The target is the IclR-ED domain-containing protein from Halobellus sp. Atlit-38R.

Target sequence: MHCTAVGKAMLAHMREDHVEKVIDEEGMPQKTQNTITDRETLYEELAEIRETDIAIDREEFGEGLRCIATPIVKSNSTVLGSISVSAPTTRMKNNEFEEETKESLREAANVVELNIRNY

Starting binder: PETIFDIIEDIRKRIPRDEDAYIHLALPKDNADVFKRIVEDDDDFEWEEFDGDDFVVLYLDVRRR

This is the structural model for those sequences.
Amino acid sequence: MHCTAVGKAMLAHMREDHVEKVIDEEGMPQKTQNTITDRETLYEELAEIRETDIAIDREEFGEGLRCIATPIVKSNSTVLGSISVSAPTTRMKNNEFEEETKESLREAANVVELNIRNY
Amino acid sequence: PETIFDIIEDIRKRIPRDEDAYIHLALPKDNADVFKRIVEDDDDFEWEEFDGDDFVVLYLDVRRR
């Protein structure tokens, strides 16, 4: 969870004691040179994700891949999950593509939340 | 009307046809079961499931048609 955009989006909305449990059980194995491997750095990034609702994996899980994720939230009080797009870094570096993808992910998160709520 | 599949197609159109892209959906197990039932009637999407202690990750592999 610490090295994926979808995982970090979920962790950002968890209580700190739950995040610690995840870290204790999974560790923070290094997948690439960019993987976050210490708790302090992770918590700083999670705080940013809580403010922006966007998590980005910049080749942390695999070289040559970038992921953008957003949390799926109900009324700002409950996280139901997260959704992400992963693609090769060369395609994800386009700023227009990145911004359009963020918007599409937010729409998708809303649709998933509504489908779950209306089930 | 926008469905999750419509949104996935919009993302797909932005990616060059010679590149693969993947959409991941991480949900708690109860929510994942609901979502899997919603999407099970759509043959256009292949997905894989990976279980964790607190959540399930659904990988939706959207390929160009």

Nothing here rests on measurement; every structure and outcome is predicted.

## Step 1: P16 and L27

What do P16→L and L27→Y do to the starting binder?

Predicted binding is about the same, so neither is kept. Binder loop residue 16 trades packing against target R91 for a backbone hydrogen bond to it and contact with target V85. Binder strand residue 27 only grazes the target with either side chain.

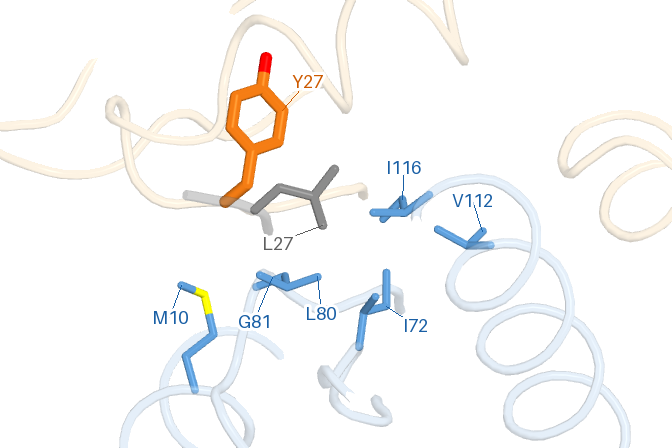
L27→Y near target M10, L80 and G81, with the old side chain gray, the new orange and target residues blue. In every panel, a dashed line is a polar contact in that particular model; the text follows the consensus of the predictions, so the two can differ.

## Step 2: P16, V34 and I38

How does the binder fare with P16→L, V34→R and I38→D?

Predicted binding hardly moves, and the starting design stays. In the binder's second helix, R34 and D38 give up packing on target I116 and N115, but both hydrogen-bond to target Y119, which may compensate. Binder L16 makes only glancing contact.

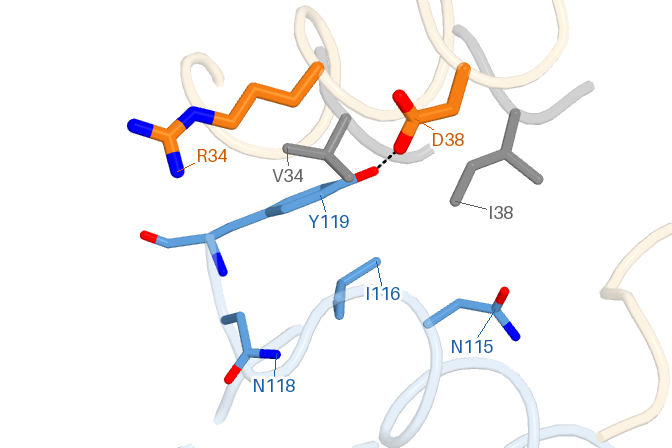
V34→R and I38→D beside target N115, I116 and Y119.

## Step 3: E19, H24 and R37

What follows from E19→W, H24→L and R37→I?

This is a poorer predicted binder and is dropped. Originally, binder E19 forms a salt bridge with target R91, H24 pairs its backbone with target S84, and R37 hydrogen-bonds to target Y119. Losing polar side-chain contacts may hurt, but the variant cannot be placed reliably, so the cause is uncertain.

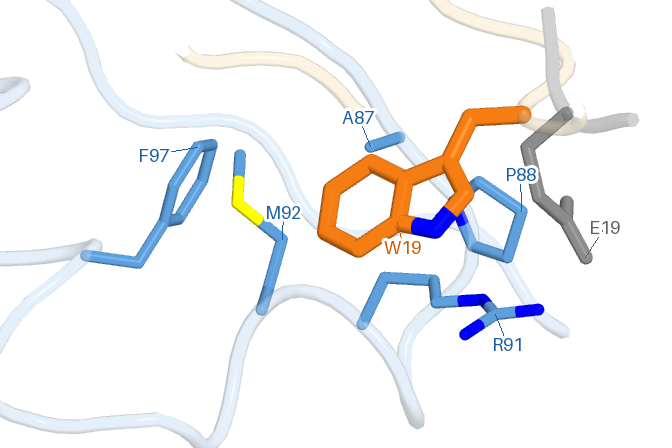
E19→W with target P88 and R91.

## Step 4: R37 and F55

Do R37→M and F55→I alter the picture?

They leave predicted binding essentially unchanged and are not retained. Binder M37 still lies against target Y119 without arginine's hydrogen bond, suggesting that bond is dispensable. I55, on the binder's third strand, merely brushes target M10.

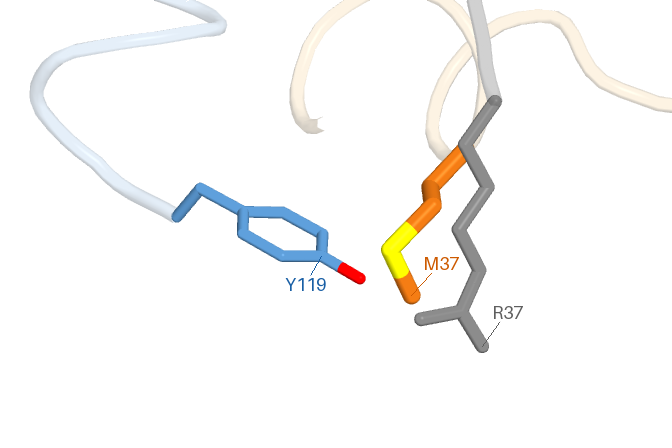
R37→M beside target Y119.

## Step 5: R14, E19 and L27

What happens with R14→F, E19→I and L27→K?

Predicted binding is greatly reduced, and all are discarded. R14, in the binder's first helix, normally forms a salt bridge with target E100 and a hydrogen bond with S104, which phenylalanine cannot supply. Isoleucine likewise cannot bridge to target R91, and lysine brings charge near hydrophobic target I72 and L80. Any could contribute, as no dependable complex emerges.

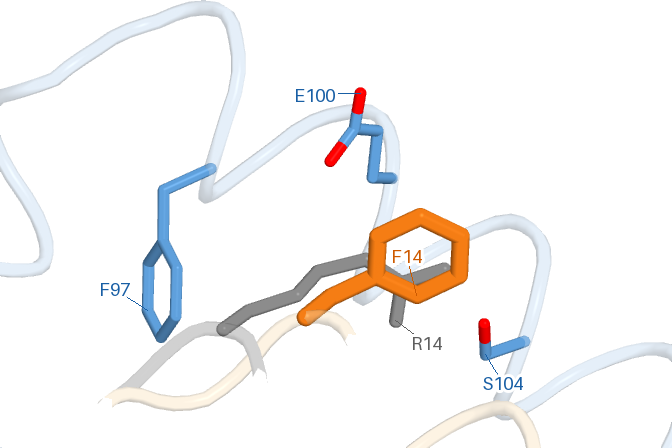
R14→F with target F97, E100 and S104.

## Step 6: D18 and A21

How does the binder's loop respond to D18→W and A21→S?

Predicted binding stays level, so the starting design stands. Binder W18 finds no stable partner, and S21, like alanine, just skims target S86 and A87. Target R91 loses packing from binder P16 and E19 but gains a salt bridge to binder D20, perhaps an even trade.

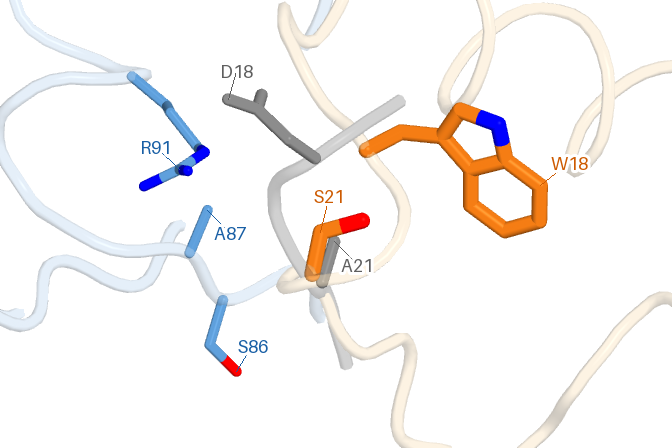
A21→S and D18→W near target S86, A87 and R91.

## Step 7: L25 and R37

What is the effect of L25→R with R37→I?

The result is a much poorer predicted binder, which is set aside. No trustworthy arrangement is found. The likely problem is placing a charge where binder strand residue L25 rests on hydrophobic target I83, although replacing R37, a partner of target Y119, may also count.

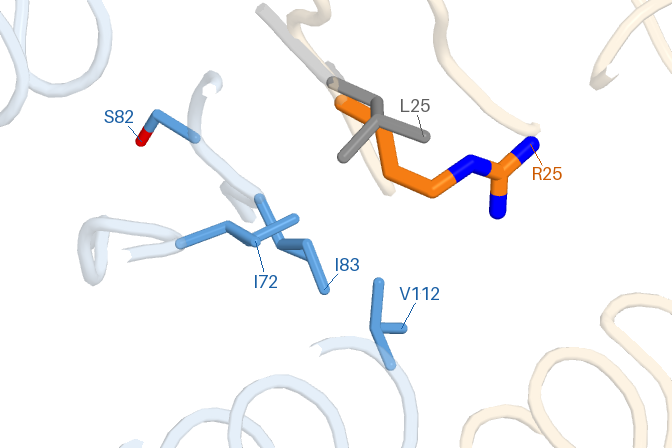
L25→R among target I72, I83 and V112.

## Step 8: I4 and R37

Where do I4→V and R37→V lead?

Predicted binding is much as before, and neither carries forward. The contact at binder helix position 4 moves from target A108 to V112, while V37 keeps the packing on target Y119 without the hydrogen bond. Both sites appear to tolerate a smaller hydrophobic side chain.

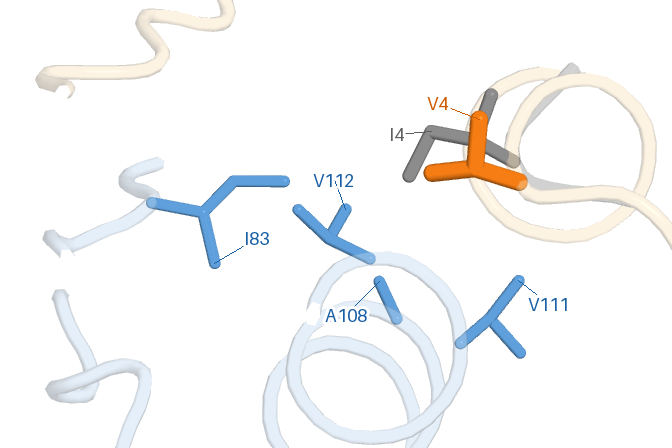
I4→V near target A108 and V112.

## Step 9: D20 and A26

What comes of D20→F and A26→M?

Predicted binding is improved, making this the best design so far. Binder M26 keeps its backbone hydrogen bond to target S82 and now reaches target M1, V6, G7 and M10. Binder F20 settles against target L65, A87 and P88, where aspartate made little contact. Added hydrophobic packing probably explains the gain, though neither change is tested alone.

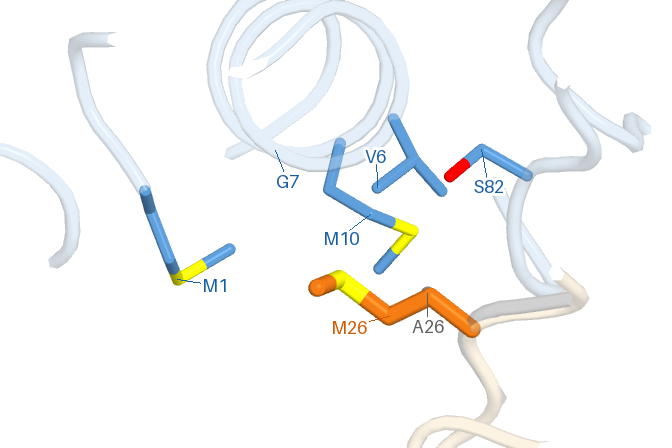
A26→M with target M1, V6, G7, M10 and S82.

## Step 10: I15 and H24

What if I15→L and H24→T are added?

There is no real shift in predicted binding, so both are left behind. Binder L15 meets target F97 as isoleucine does. Binder T24 preserves the backbone pairing with target S84 and adds contact with target V6, without evident net benefit.

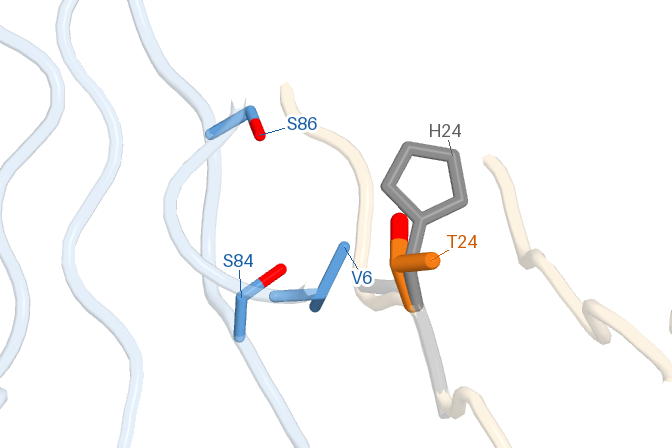
H24→T near target V6 and S84.

## Step 11: E19 and F20

How do E19→N and F20→Y compare?

They reduce predicted binding and are rejected. Neutral N19 loses the binder's salt bridge to target R91. Binder Y20 only grazes target S86 and P88, perhaps because its hydroxyl suits the nonpolar patch around target L65 poorly. Either loss could matter.

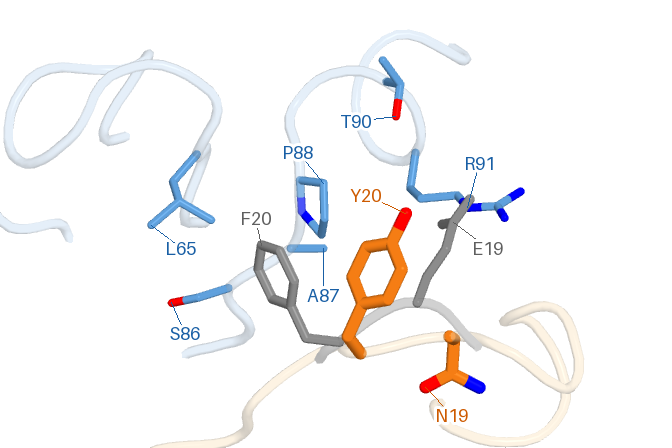
F20→Y and E19→N with target L65, P88 and R91.

## Step 12: D18 and F55

What do D18→G and F55→W bring?

A better predicted binder results, and both changes carry forward. By now binder F55 lies against target M10 and M14; tryptophan keeps these partners and may cover the flexible methionines more fully. Binder position 18 has no stable contact before or after, though glycine might ease the loop's turn. The contacts do not settle which helps.

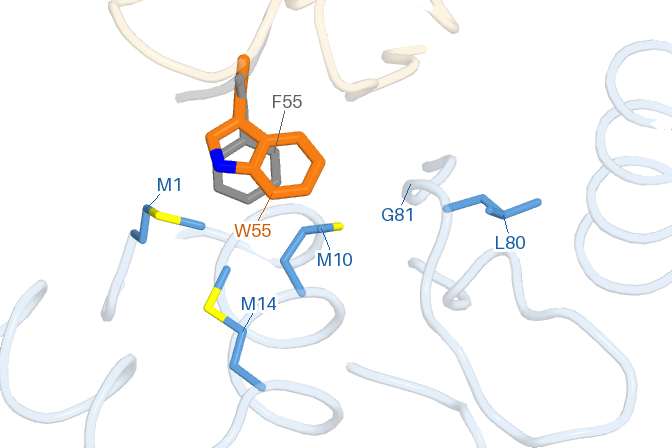
F55→W beside target M10 and M14.

## Step 13: R14, H24 and I38

How does the design take R14→M, H24→Q and I38→D?

Predicted binding falls sharply, and none is adopted. Binder M14 still touches target F97 and E100 but loses the salt bridge and the hydrogen bond to target S104. Binder D38 swaps packing for a hydrogen bond to target N115, and Q24 adds one to target S86. Since I38→D is tolerated in step 2, losing R14 is a plausible but unproven cause.

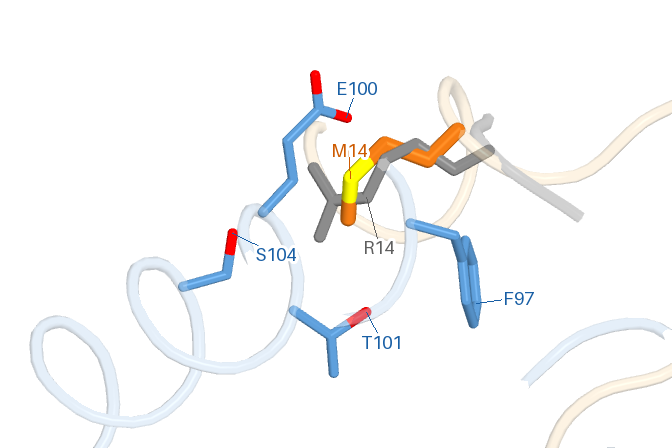
R14→M with target F97, E100, T101 and S104.

## Step 14: A21 and Y22

What about A21→T together with Y22→F?

The pair gives a poorer predicted binder and is not kept. Binder T21 remains peripheral, while F22 retains backbone pairing with target S86 and adds packing there. However, binder I23 loses contact with target I83, so the strand may sit less snugly.

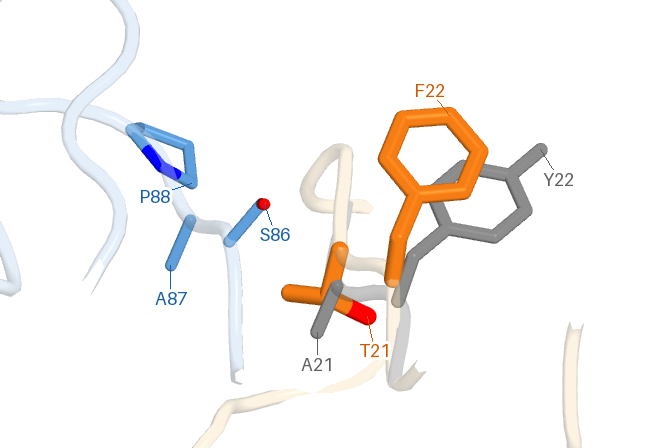
Y22→F and A21→T near target S86, A87 and P88.

## Step 15: A21 and F35

What results from A21→R and F35→W?

Predicted binding is strongly reduced, so both are dropped. Binder helix position 35 moves from target V112 to I116, and R21 pairs its backbone with target S86. The whole binder shifts, and its I4 leaves target A108 and V112. Tryptophan may be too bulky here, though arginine could also drive the movement.

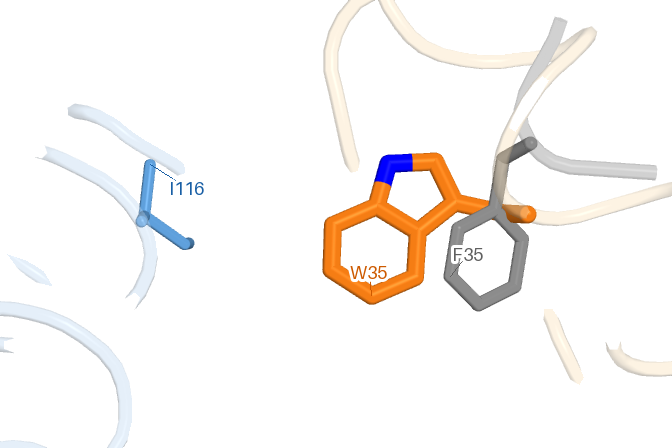
F35→W near target I116, with the old binder overlaid on the new pose.

## Step 16: I7 and Y22

How do I7→L and Y22→L affect the binder?

Its predicted binding is reduced, and neither stays. Binder L7 keeps target E107, A108 and V111 but loses S104, hinting that isoleucine's branching fits this helix surface better. Binder L22 maintains backbone pairing with target S86, although removing the ring may also cost something.

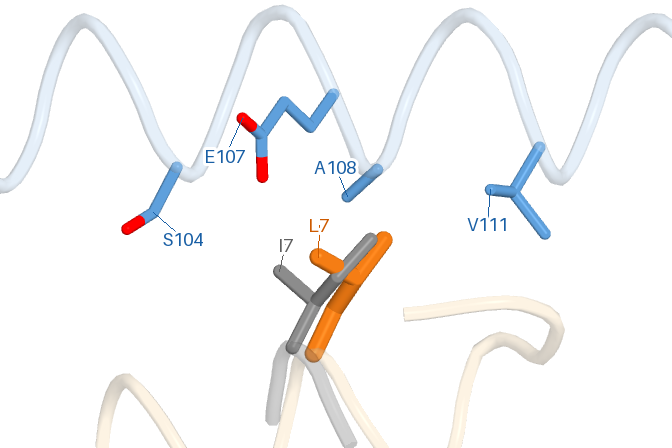
I7→L against target S104, E107, A108 and V111.

## Step 17: P16 and F20

What happens when the loop carries P16→R and F20→L?

This far poorer predicted binder is discarded. Binder R16 loses proline's contact with target R91, possibly through charge repulsion or a looser loop. Binder L20 meets target V85 instead of L65, A87 and P88. Farther away, binder I7 parts from target S104 and E107.

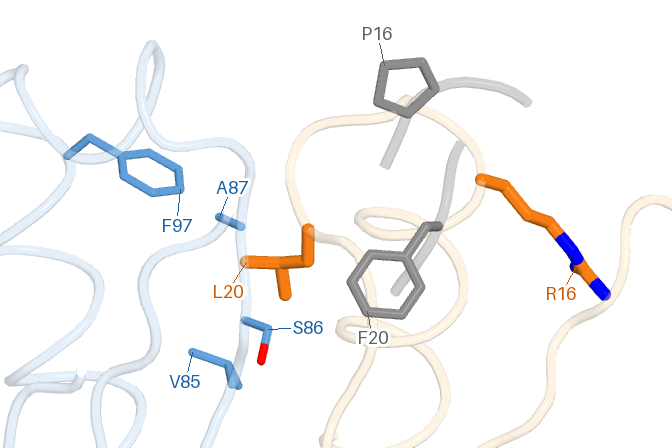
F20→L and P16→R near target V85, A87 and F97, with the old binder overlaid on the new pose.

## Step 18: P1, Y22 and H24

Where do P1→H, Y22→F and H24→Q take the design?

Predicted binding improves, and this becomes the best design so far. Binder F22 now rests on target L65 and S86, while F20 relinquishes target L65 and P88. Binder Q24 keeps the pairing with target S84, W55 gains target M1, and H1 has no lasting contact. The repacking may help, but Y22→F and H24→Q each appear earlier in poorer predicted binders, so the accompanying changes seem to matter.

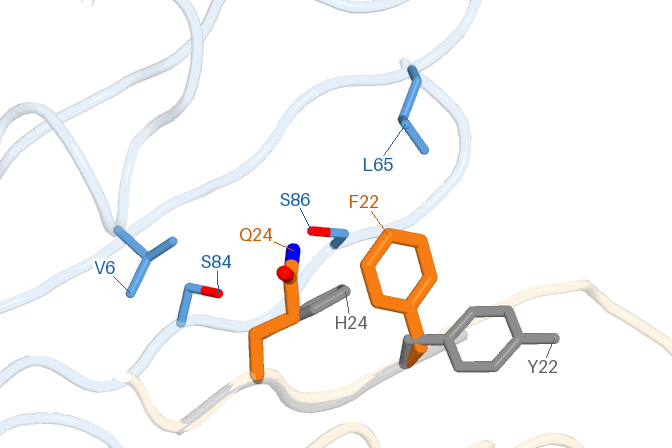
H24→Q and Y22→F with target V6, L65, S84 and S86.

## Step 19: V34 and V62

What do V34→R and V62→K do?

Predicted binding drops steeply, and neither is retained. Binder R34 keeps target Y119 but loses valine's hydrophobic contact with target I116; binder position 62 has no stable target contact either way. Because V34→R is tolerated alongside other changes in step 2, the contacts alone do not explain so large a fall.

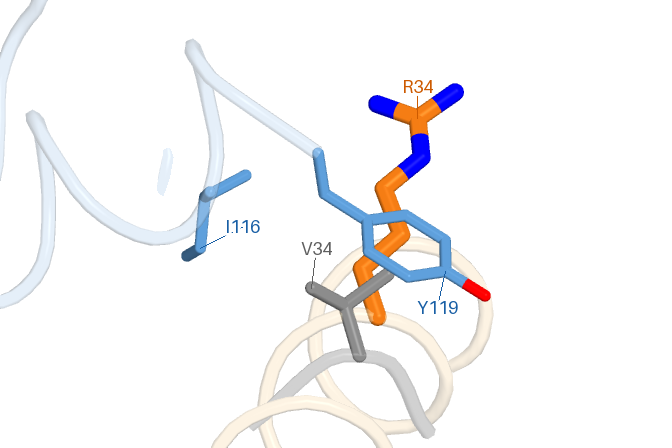
V34→R beside target I116 and Y119.

## What the target wants

The best design overall comes from step 18 and is a far better predicted binder than the start. It carries P1→H, D18→G, D20→F, Y22→F, H24→Q, A26→M and F55→W.

Final binder: HETIFDIIEDIRKRIPRGEFAFIQLMLPKDNADVFKRIVEDDDDFEWEEFDGDDWVVLYLDVRRR

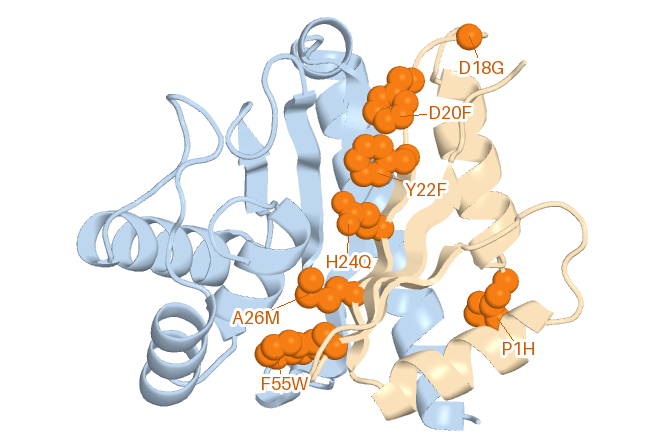
The final complex, with the target pale blue, the binder pale orange and side chains that differ from the start as orange spheres.

The predictions favor a binder strand whose positions 22, 24 and 26 pair through the backbone with target S86, S84 and S82, surrounded by hydrophobic side chains. Binder I23 and L25 cover target I83, M26 and W55 cover the patch around target M10, and F22 meets target L65. Phenylalanine is also the favored choice at binder position 20, although its packing fades in the final design.

In the binder's helices, they favor nonpolar I4, I7, I11, V34, F35 and I38 along the target's S104 to Y119 stretch, with some latitude at positions 4 and 37. They also favor keeping binder R14 opposite target E100 and binder E19 opposite target R91.

The predictions argue against removing those salt bridges, putting charge at binder position 25 or 27, placing arginine at 16, or enlarging F35, while arginine at 34 is risky. Each caution is an inference from changes made in combination.